# Substitutions in a nanobody against Salinimonas pullulanase

The starting design is a 117-residue nanobody, modelled with all three CDR loops against a loop-rich surface of pullulanase from Salinimonas.

Target sequence, possibly a single domain: MAGCSSSSVVNQLPGMNSSPSIEFSKLYLRGVFNWWEASAPYRLNEGDEGWYTDIELIADGQPYDFKVSDKVWTPAQTCGAKYQGQHVVALDTVFLVCGSDAQNLQFTPTTTDTYRFTFASASGNEIRLTITRTPD

Starting nanobody: QVQLVESGGGLVQAGGSLRLSCAASGITSRLNLMAWYRQDPGKQRALVARIFLGGKTDYDDSVKGRFTISRDNAKNTVHLQMNSLKPEDTAVYYCNARYYRTREEYWGQGTQVTVSS

The two are predicted to dock like this:
């Protein structure tokens, strides 16, 4: 990528990347479960452990593809897998990349239940994701 | 075979209330999304309110604070409580339901709501 940092799109060295900070309050959970919409029920809410939304997922043996992003898919505000089809395991912390190279994550619930998707800051152009079940 | 059956429409004076109900039959698993749409003559159906399996709701701005959508997942029914009705709420109201993974979308036959001034 050619150009300078003051007036055009430039690549920056790792560790010196100054992407805009993630605006969690403008992000939506977007995936096959809501037809990839930025709909109000799937907007992230601020909580004690990060920004979250609770969704009920039907366990039918197939993965749900998803990302998190704003209404217009702004690259710097679009976060997802570091590689295509990265599968998220419940309770594990997964680090997502934010940028034009963010790819679909996959989650396969083992039971039909309510799942909390919690996102929080990390370093650089990354954020953290944890998926937990919300017990009855 | 999935069928959606609406009830509760009718004629009401402005300021009044109606409660629409929609029962889904032929369902072997829970529906992801249930919704109410309205259709004015010569126009496309427009979303009025929708409710997801976990109870999250979404409303058209014109009905916020006046209409409340609710669902009973055990019975696969959805309700629309319509309060403070206005003449502009007059329309045919359709029940709608969707599954997550298929493009299958189900519609009721519609129920007329008429609000007289």
């Amino acid at each position: 990528m050619a150009g300078c940092s003051s007036s055009s799109v430039v690549n920056q060295l790792p560790g010196m990347n100054s992407s805009p900070s993630i605006e969690f309050s403008k992000l939506y959970l977007r995936g096959v479960f809501n037809w990839w919409e930025a709909s109000a029920p799937y907007r992230l809410n601020e909580g004690d452990e990060g920004w979250y939304t609770d969704i009920e997922l039907i366990a039918d043996g197939q993965p749900y593809d998803f990302k998190v992003s704003d209404k217009v898919w702004t690259p710097a505000q679009t976060c997802g897998a570091k590689y295509q089809g990265q599968h998220v395991v419940a309770l594990d912390t997964v680090f997502l990349v934010c940028g034009s190279d963010a790819q679909n994550l996959q989650f396969t619930p083992t039971t039909t239940d309510t799942y909390r998707f919690t996102f929080a800051s990390a370093s650089g152009n990354e954020i953290r994701l944890t998926i937990t079940r919300t017990p009855d | 075979q999935v069928q959606l059956v609406e009830s509760g429409g009718g004629l009401v004076q402005a300021g009044g209330s109606l409660r629409l109900s929609c029962a889904a039959s032929g369902i072997t698993s829970r529906l992801n999304l249930m919704a109410w749409y309205r259709q004015d003559p010569g126009k496309q159906r427009a979303l009025v309110a929708r409710i997801f399996l976990g109870g999250k709701t979404d409303y058209d701005d014109s009905v916020k604070g006046r209409f409340t959508i609710s669902r009973d997942n055990a019975k696969n029914t959805v309700h629309l409580q319509m309060n403070s009705l206005k003449p502009e709420d007059t329309a045919v109201y359709y029940c709608n339901a969707r599954y997550y993974r298929t493009r299958e979308e189900y519609w009721g036959q519609g129920t007329q709501v008429t609000v007289s001034s």

Numbering runs sequentially along each chain, and residues belong to the nanobody unless marked as the target's. CDR2 lies across target P41 and Y42, in a helix, and reaches target E37, E56 and I58. L33 of CDR1 and R98 of CDR3 rest against target W35, while Y100 and R101 meet the stretch from target I58 to Y64.

Nothing here is measured in a laboratory: both the structures and the effects on binding are computed. Each mutant is built on and compared with the reference, the best design so far.

## R101M

R101 forms a salt bridge with target D60 and hydrogen bonds to the backbone of target Q62 and P63. Would methionine make predicted binding worse or better?

Worse. No reliable pose emerges, probably because methionine supplies neither the charge nor the hydrogen bond donors.

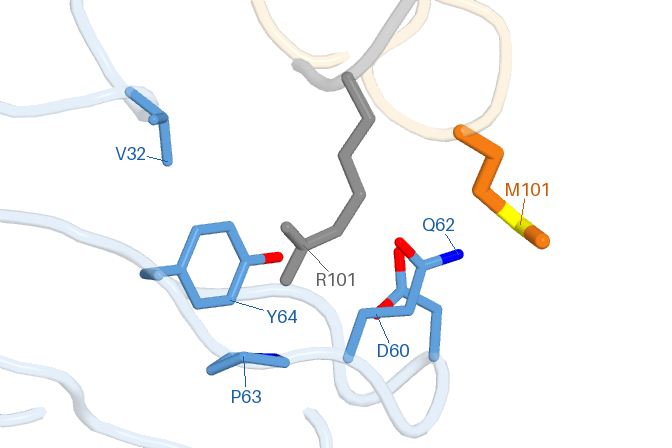
R101M, with the old side chain gray, the new one orange, and target D60, Q62, P63 and Y64 blue. Throughout, dashed lines are the polar contacts of just the one model drawn; some don't hold up in repeat predictions, and the text doesn't count them.

## F52L

F52 rests against target P41 and Y42. Does leucine leave predicted binding unchanged?

No, it goes down. The mutant cannot be placed with confidence, and leucine's shape may suit these two rings poorly.

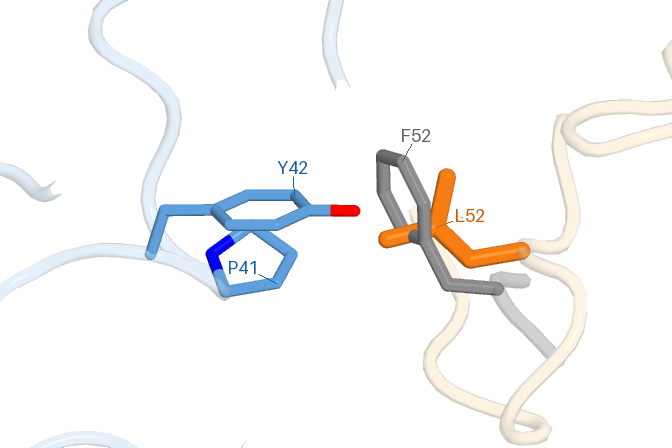
F52L beside target P41 and Y42.

## F52T and Y99H

F52 covers target P41 and Y42, while Y99 grazes target W35. Is a mutant with threonine and histidine, respectively, a predicted improvement or regression?

A large improvement, and it becomes the reference. T52 keeps both partners, while H99 has no stable contact. D58 gains target A40, Y100 gains target D60, and R103 gains target W35. Smaller side chains may let the loops settle closer, but this mutant cannot divide the credit.

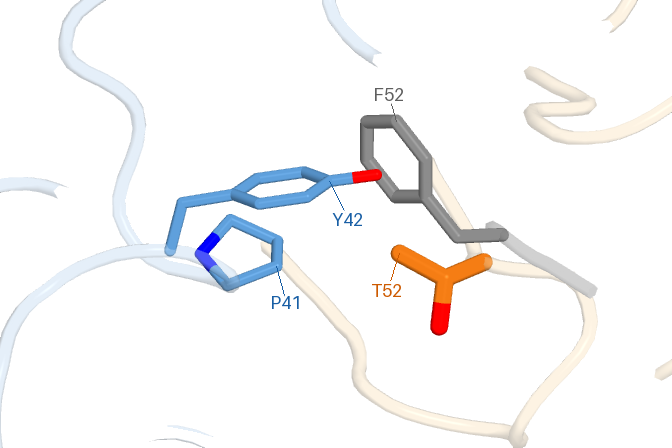
F52T beside target P41 and Y42.

## T102Y

The backbone of T102 hydrogen bonds to target W35. Would tyrosine be expected to weaken or strengthen binding?

Strengthen it, and the substitution is carried forward. Y102 hydrogen bonds to target Q62, which its longer side chain probably helps it reach.

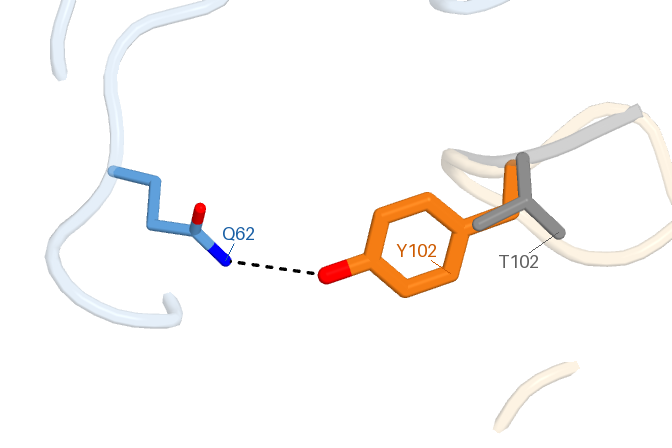
T102Y beside target Q62.

## L33E

In the current reference, L33 has no lasting target contact. Is computed binding the same with glutamate?

No, it falls sharply. E33 makes no lasting contact either, so the contacts offer no explanation. A charge may be costly in a partly sheltered position.

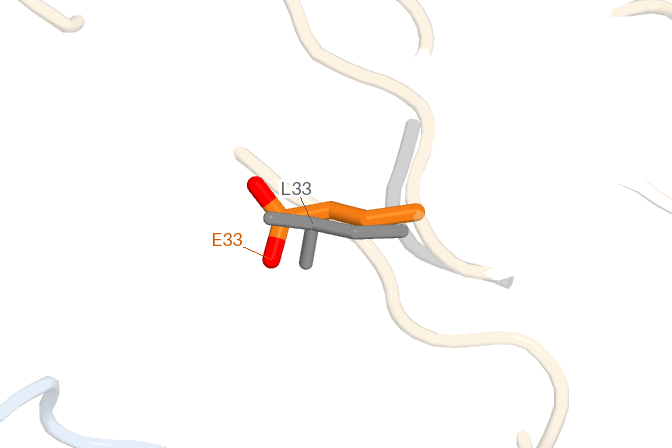
L33E, with no target residue close enough to draw.

## K56P

K56 lies against target P41 and hydrogen bonds to target T53 and the backbone of target P41 and D54. Is proline a predicted gain or loss?

A large loss. P56 only touches target P41, although N32 gains a hydrogen bond to target Y42. Proline cannot donate lysine's hydrogen bonds and may also strain CDR2.

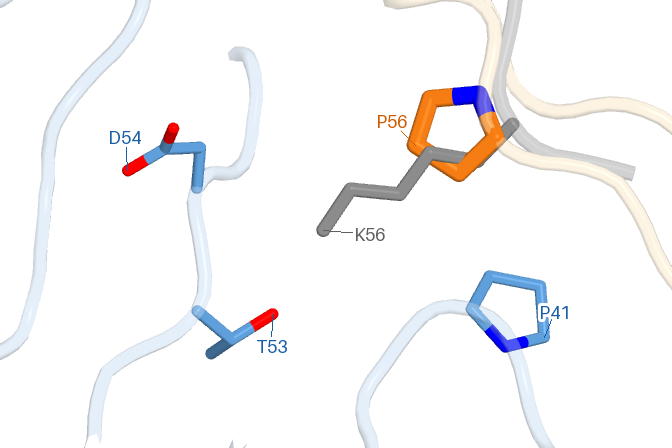
K56P beside target P41, T53 and D54.

## N32L

N32, in CDR1, brushes target F33, Y42 and E56. Would leucine make modelled binding worse or better?

Neither, and the reference stays. L32 brushes the same residues, suggesting that little depends on these contacts.

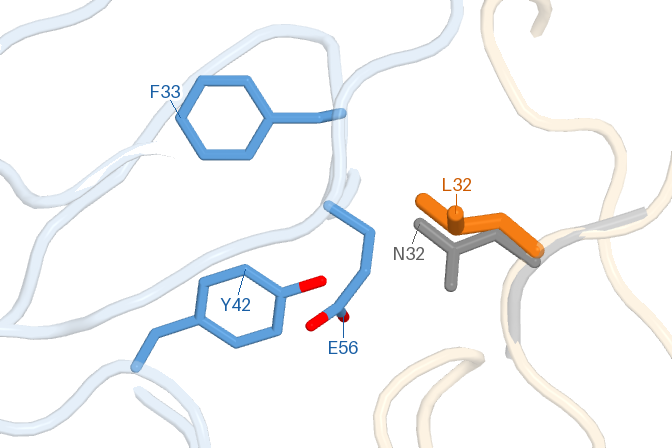
N32L near target F33, Y42 and E56.

## L53V

L53 sits against target E56, in a strand. Does valine leave predicted binding as it is?

No, it drops. V53 still meets target E56, and N32 gains a hydrogen bond to target Y42, so the cause is unclear. The shorter side chain may fit less snugly.

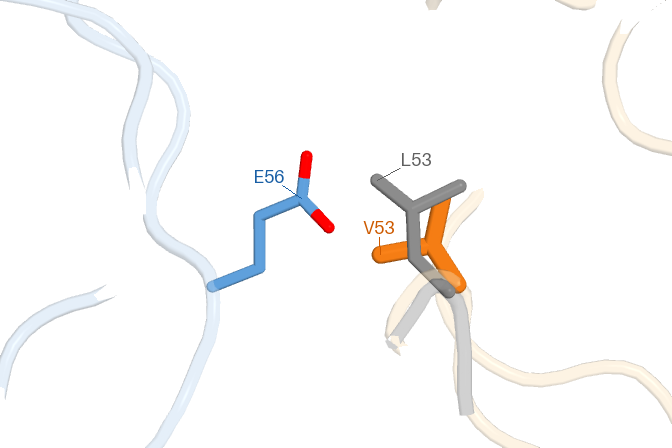
L53V beside target E56.

## S29L

S29, in CDR1, only skims target I58. Is the leucine mutant an improvement or a regression in computed binding?

An improvement, and it is the new reference. L29 holds no steady contact, but L31 now meets target I58, R50 meets target S39, and the H99 backbone hydrogen bonds to target W35. The benefit seems indirect, perhaps through the shape of CDR1.

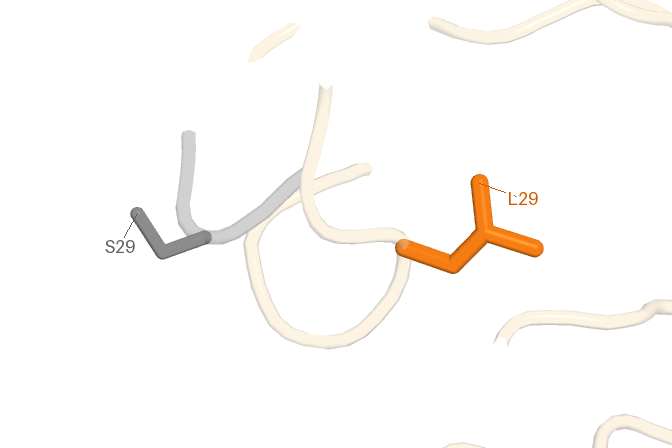
S29L, with no target residue close enough to draw.

## R98H and R103Y

R98 and R103 both lean on target W35, and R98 forms a salt bridge with target E37. Would histidine at 98 and tyrosine at 103 hurt or help predicted binding?

They hurt it greatly, leaving no dependable pose. Losing the salt bridge and the arginines' fit against tryptophan is a plausible cause, though neither substitution is isolated.

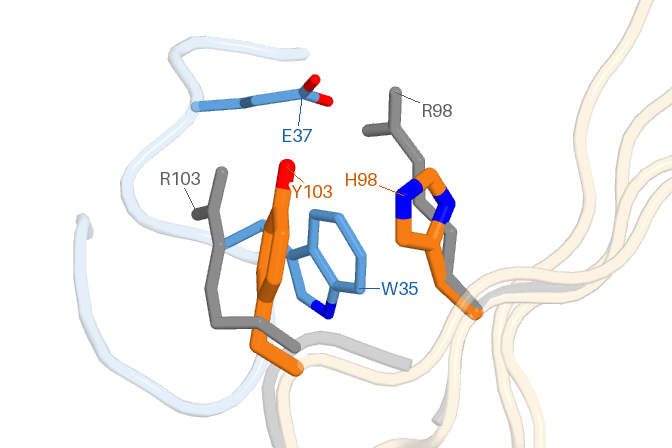
R98H and R103Y beside target W35 and E37.

## Y100H

Y100 nestles among target I58, D60 and Y64, hydrogen bonding to the aspartate. Does histidine leave expected binding unchanged?

Yes, roughly, and the reference keeps tyrosine. H100 touches target I58 and Y64 and hydrogen bonds to the latter, while R101 loses its packing against target D60. A smaller polar ring can apparently do similar work.

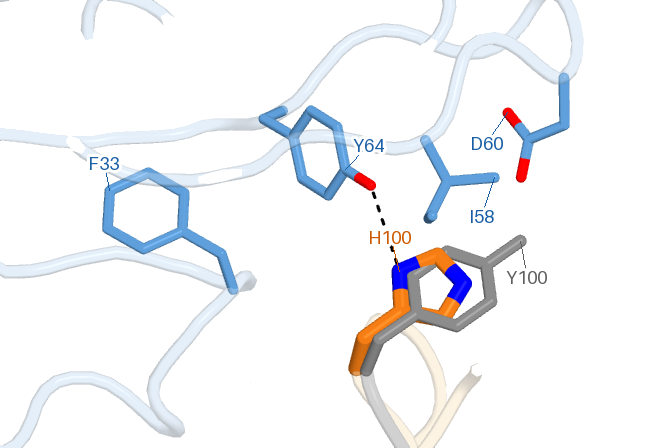
Y100H among target F33, I58, D60 and Y64.

## L31I and Y100V

L31 touches target I58, and Y100 touches target I58, D60 and Y64. Are isoleucine at 31 and valine at 100 a predicted step forward or back?

A step back. I31 keeps its contact, but V100 scarcely reaches the target. R101 loses target V32 and gains a hydrogen bond to target Y64. The missing ring may be responsible, although L31I could contribute.

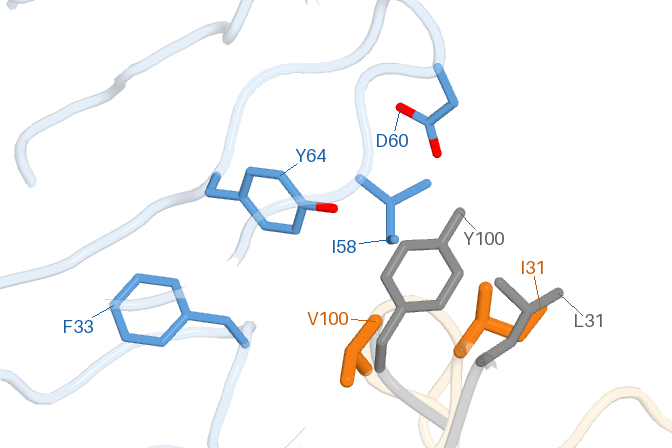
Y100V and L31I near target F33, I58, D60 and Y64.

## Y100W

Besides packing, Y100 hydrogen bonds to target D60. Would tryptophan make modelled binding worse or better?

Worse. W100 still meets target I58, D60 and Y64 but lacks the hydrogen bond. R50 also loses target S39, and R101 loses target V32, so the larger ring may push the interface slightly apart.

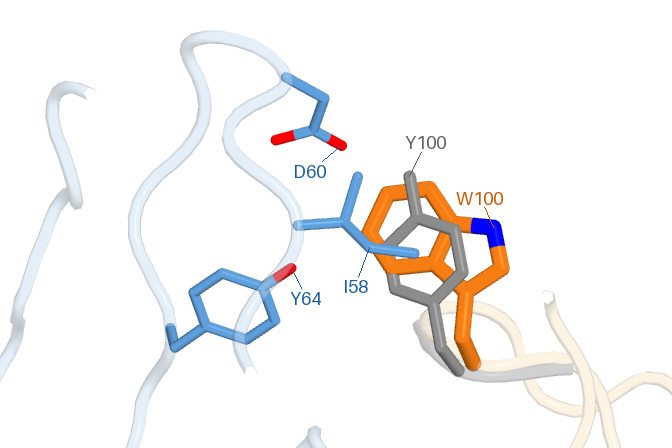
Y100W among target I58, D60 and Y64.

## L33M and R103D

L33 now grazes target F33, N34, W35 and Y42, while R103 rests on target W35. Is predicted binding unchanged with methionine at 33 and aspartate at 103?

No, it declines. M33 meets target N34, but D103 hardly reaches target W35. Packing is also lost between R50 and target S39, and between R101 and target D60. A short acid probably covers tryptophan poorly, but either substitution could be at fault.

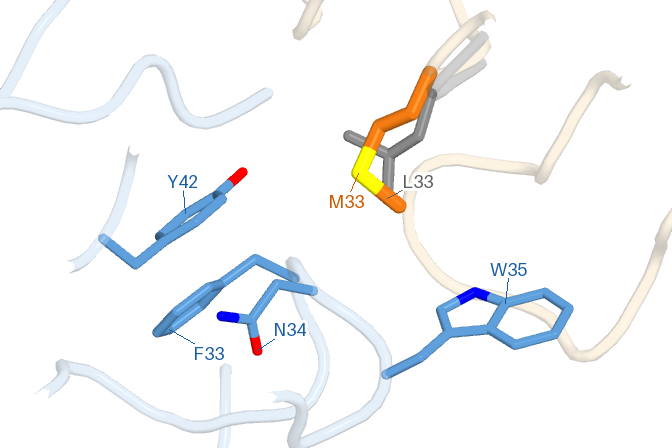
L33M near target F33, N34, W35 and Y42.

## D58Y

D58 abuts target A40 and P41 in the helix. Is tyrosine a computed improvement or regression?

A large regression. Y58 keeps both partners, but R50 no longer packs against target S39, nor R101 against target D60. The added bulk may disturb how the nanobody sits.

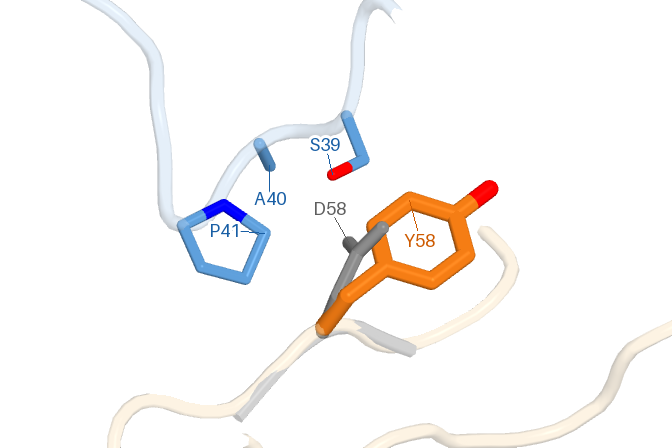
D58Y beside target S39, A40 and P41.

## R103K

R103 lies against target W35. Would lysine lower or raise predicted affinity?

Neither, so arginine stays. K103 makes the same contact, suggesting that either long, positive side chain suits the aromatic ring.

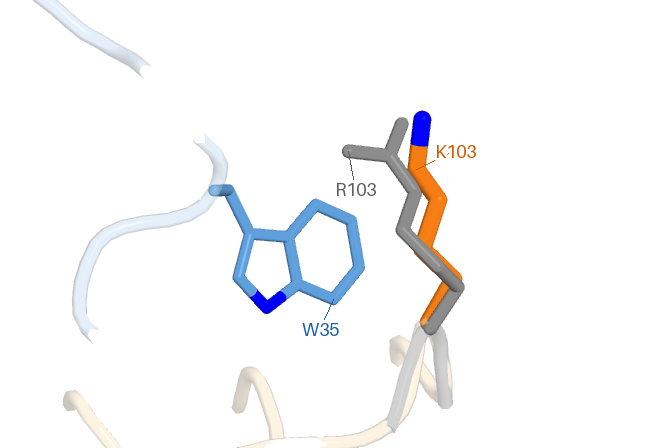
R103K beside target W35.

## H99Y

H99 hydrogen bonds to target W35 through its backbone. Does restoring the original tyrosine leave modelled binding unchanged?

No, it weakens. The backbone bond survives, but Y100 and R101 lose packing against target D60, and R101 loses target V32. Histidine thus appears to help in its own right, perhaps by positioning CDR3.

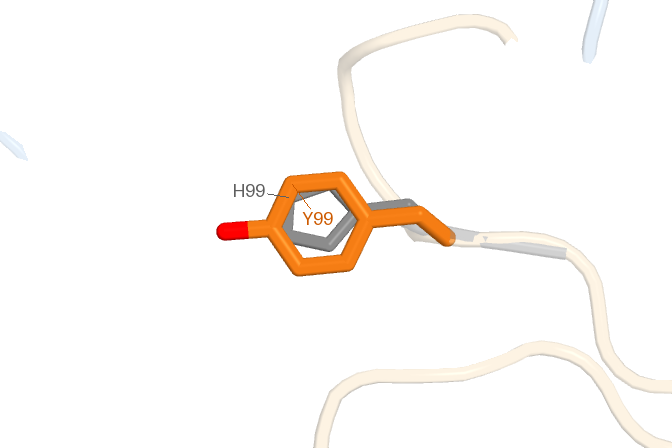
H99Y, with no target residue close enough to draw.

## G54R and K56F

G54 just reaches target E56, while K56 hydrogen bonds to target P41, T53 and D54. Are arginine at 54 and phenylalanine at 56 a predicted advance or setback?

A large setback, with a shifted pose. R54 forms salt bridges with target E56 and D113, and T52 and L53 gain hydrogen bonds to target E56. However, F56 makes only glancing contact, L31 leaves target I58, and R50 loses its salt bridge with target E37. The new contacts apparently cannot replace the old anchors.

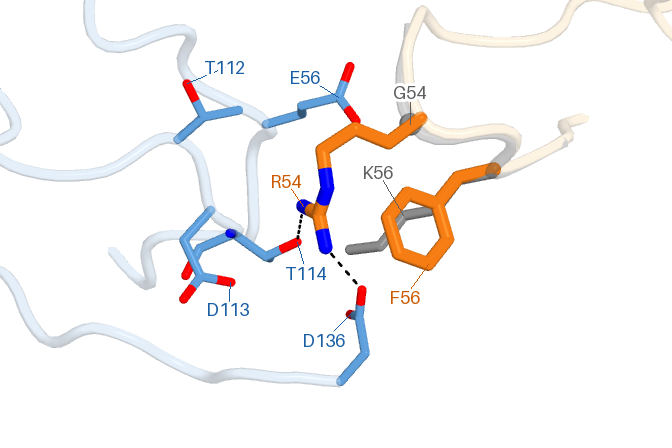
G54R and K56F near target E56, D113 and T114.

## What this target wants from a binder

The best design carries S29L, F52T, Y99H and T102Y, and is predicted to bind far better than the start, with a confidently modelled interface.

Final nanobody: QVQLVESGGGLVQAGGSLRLSCAASGITLRLNLMAWYRQDPGKQRALVARITLGGKTDYDDSVKGRFTISRDNAKNTVHLQMNSLKPEDTAVYYCNARHYRYREEYWGQGTQVTVSS

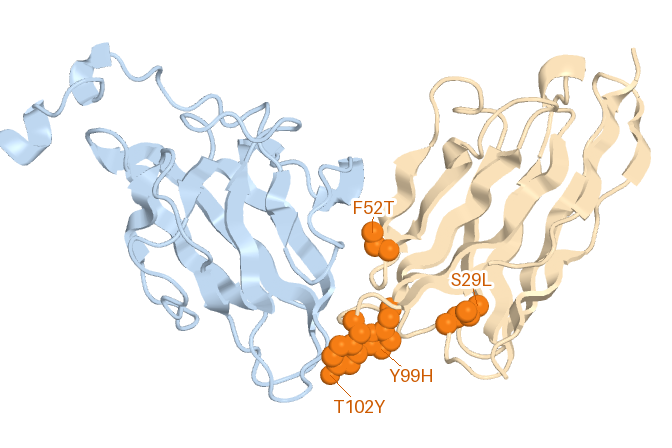
The final complex, with the target pale blue, the nanobody pale orange and the substituted side chains as orange spheres.

The predictions favor long, positive side chains at the polar anchors: R50 and R98 at target E37, R101 at target D60 and the nearby backbone, and K56 at target P41, T53 and D54. Target W35 suits R98 together with arginine or lysine at 103. Target I58 and Y64 suit a moderately sized polar ring at 100, either tyrosine or histidine, and target Q62 suits Y102.

Against the target helix, the favored design has compact T52 and D58, while L29 and H99 seem to help indirectly. The predictions argue against replacing K56 or R101 with nonpolar residues, and against glutamate at 33, leucine at 52, valine at 53, tyrosine at 58 and tryptophan at 100.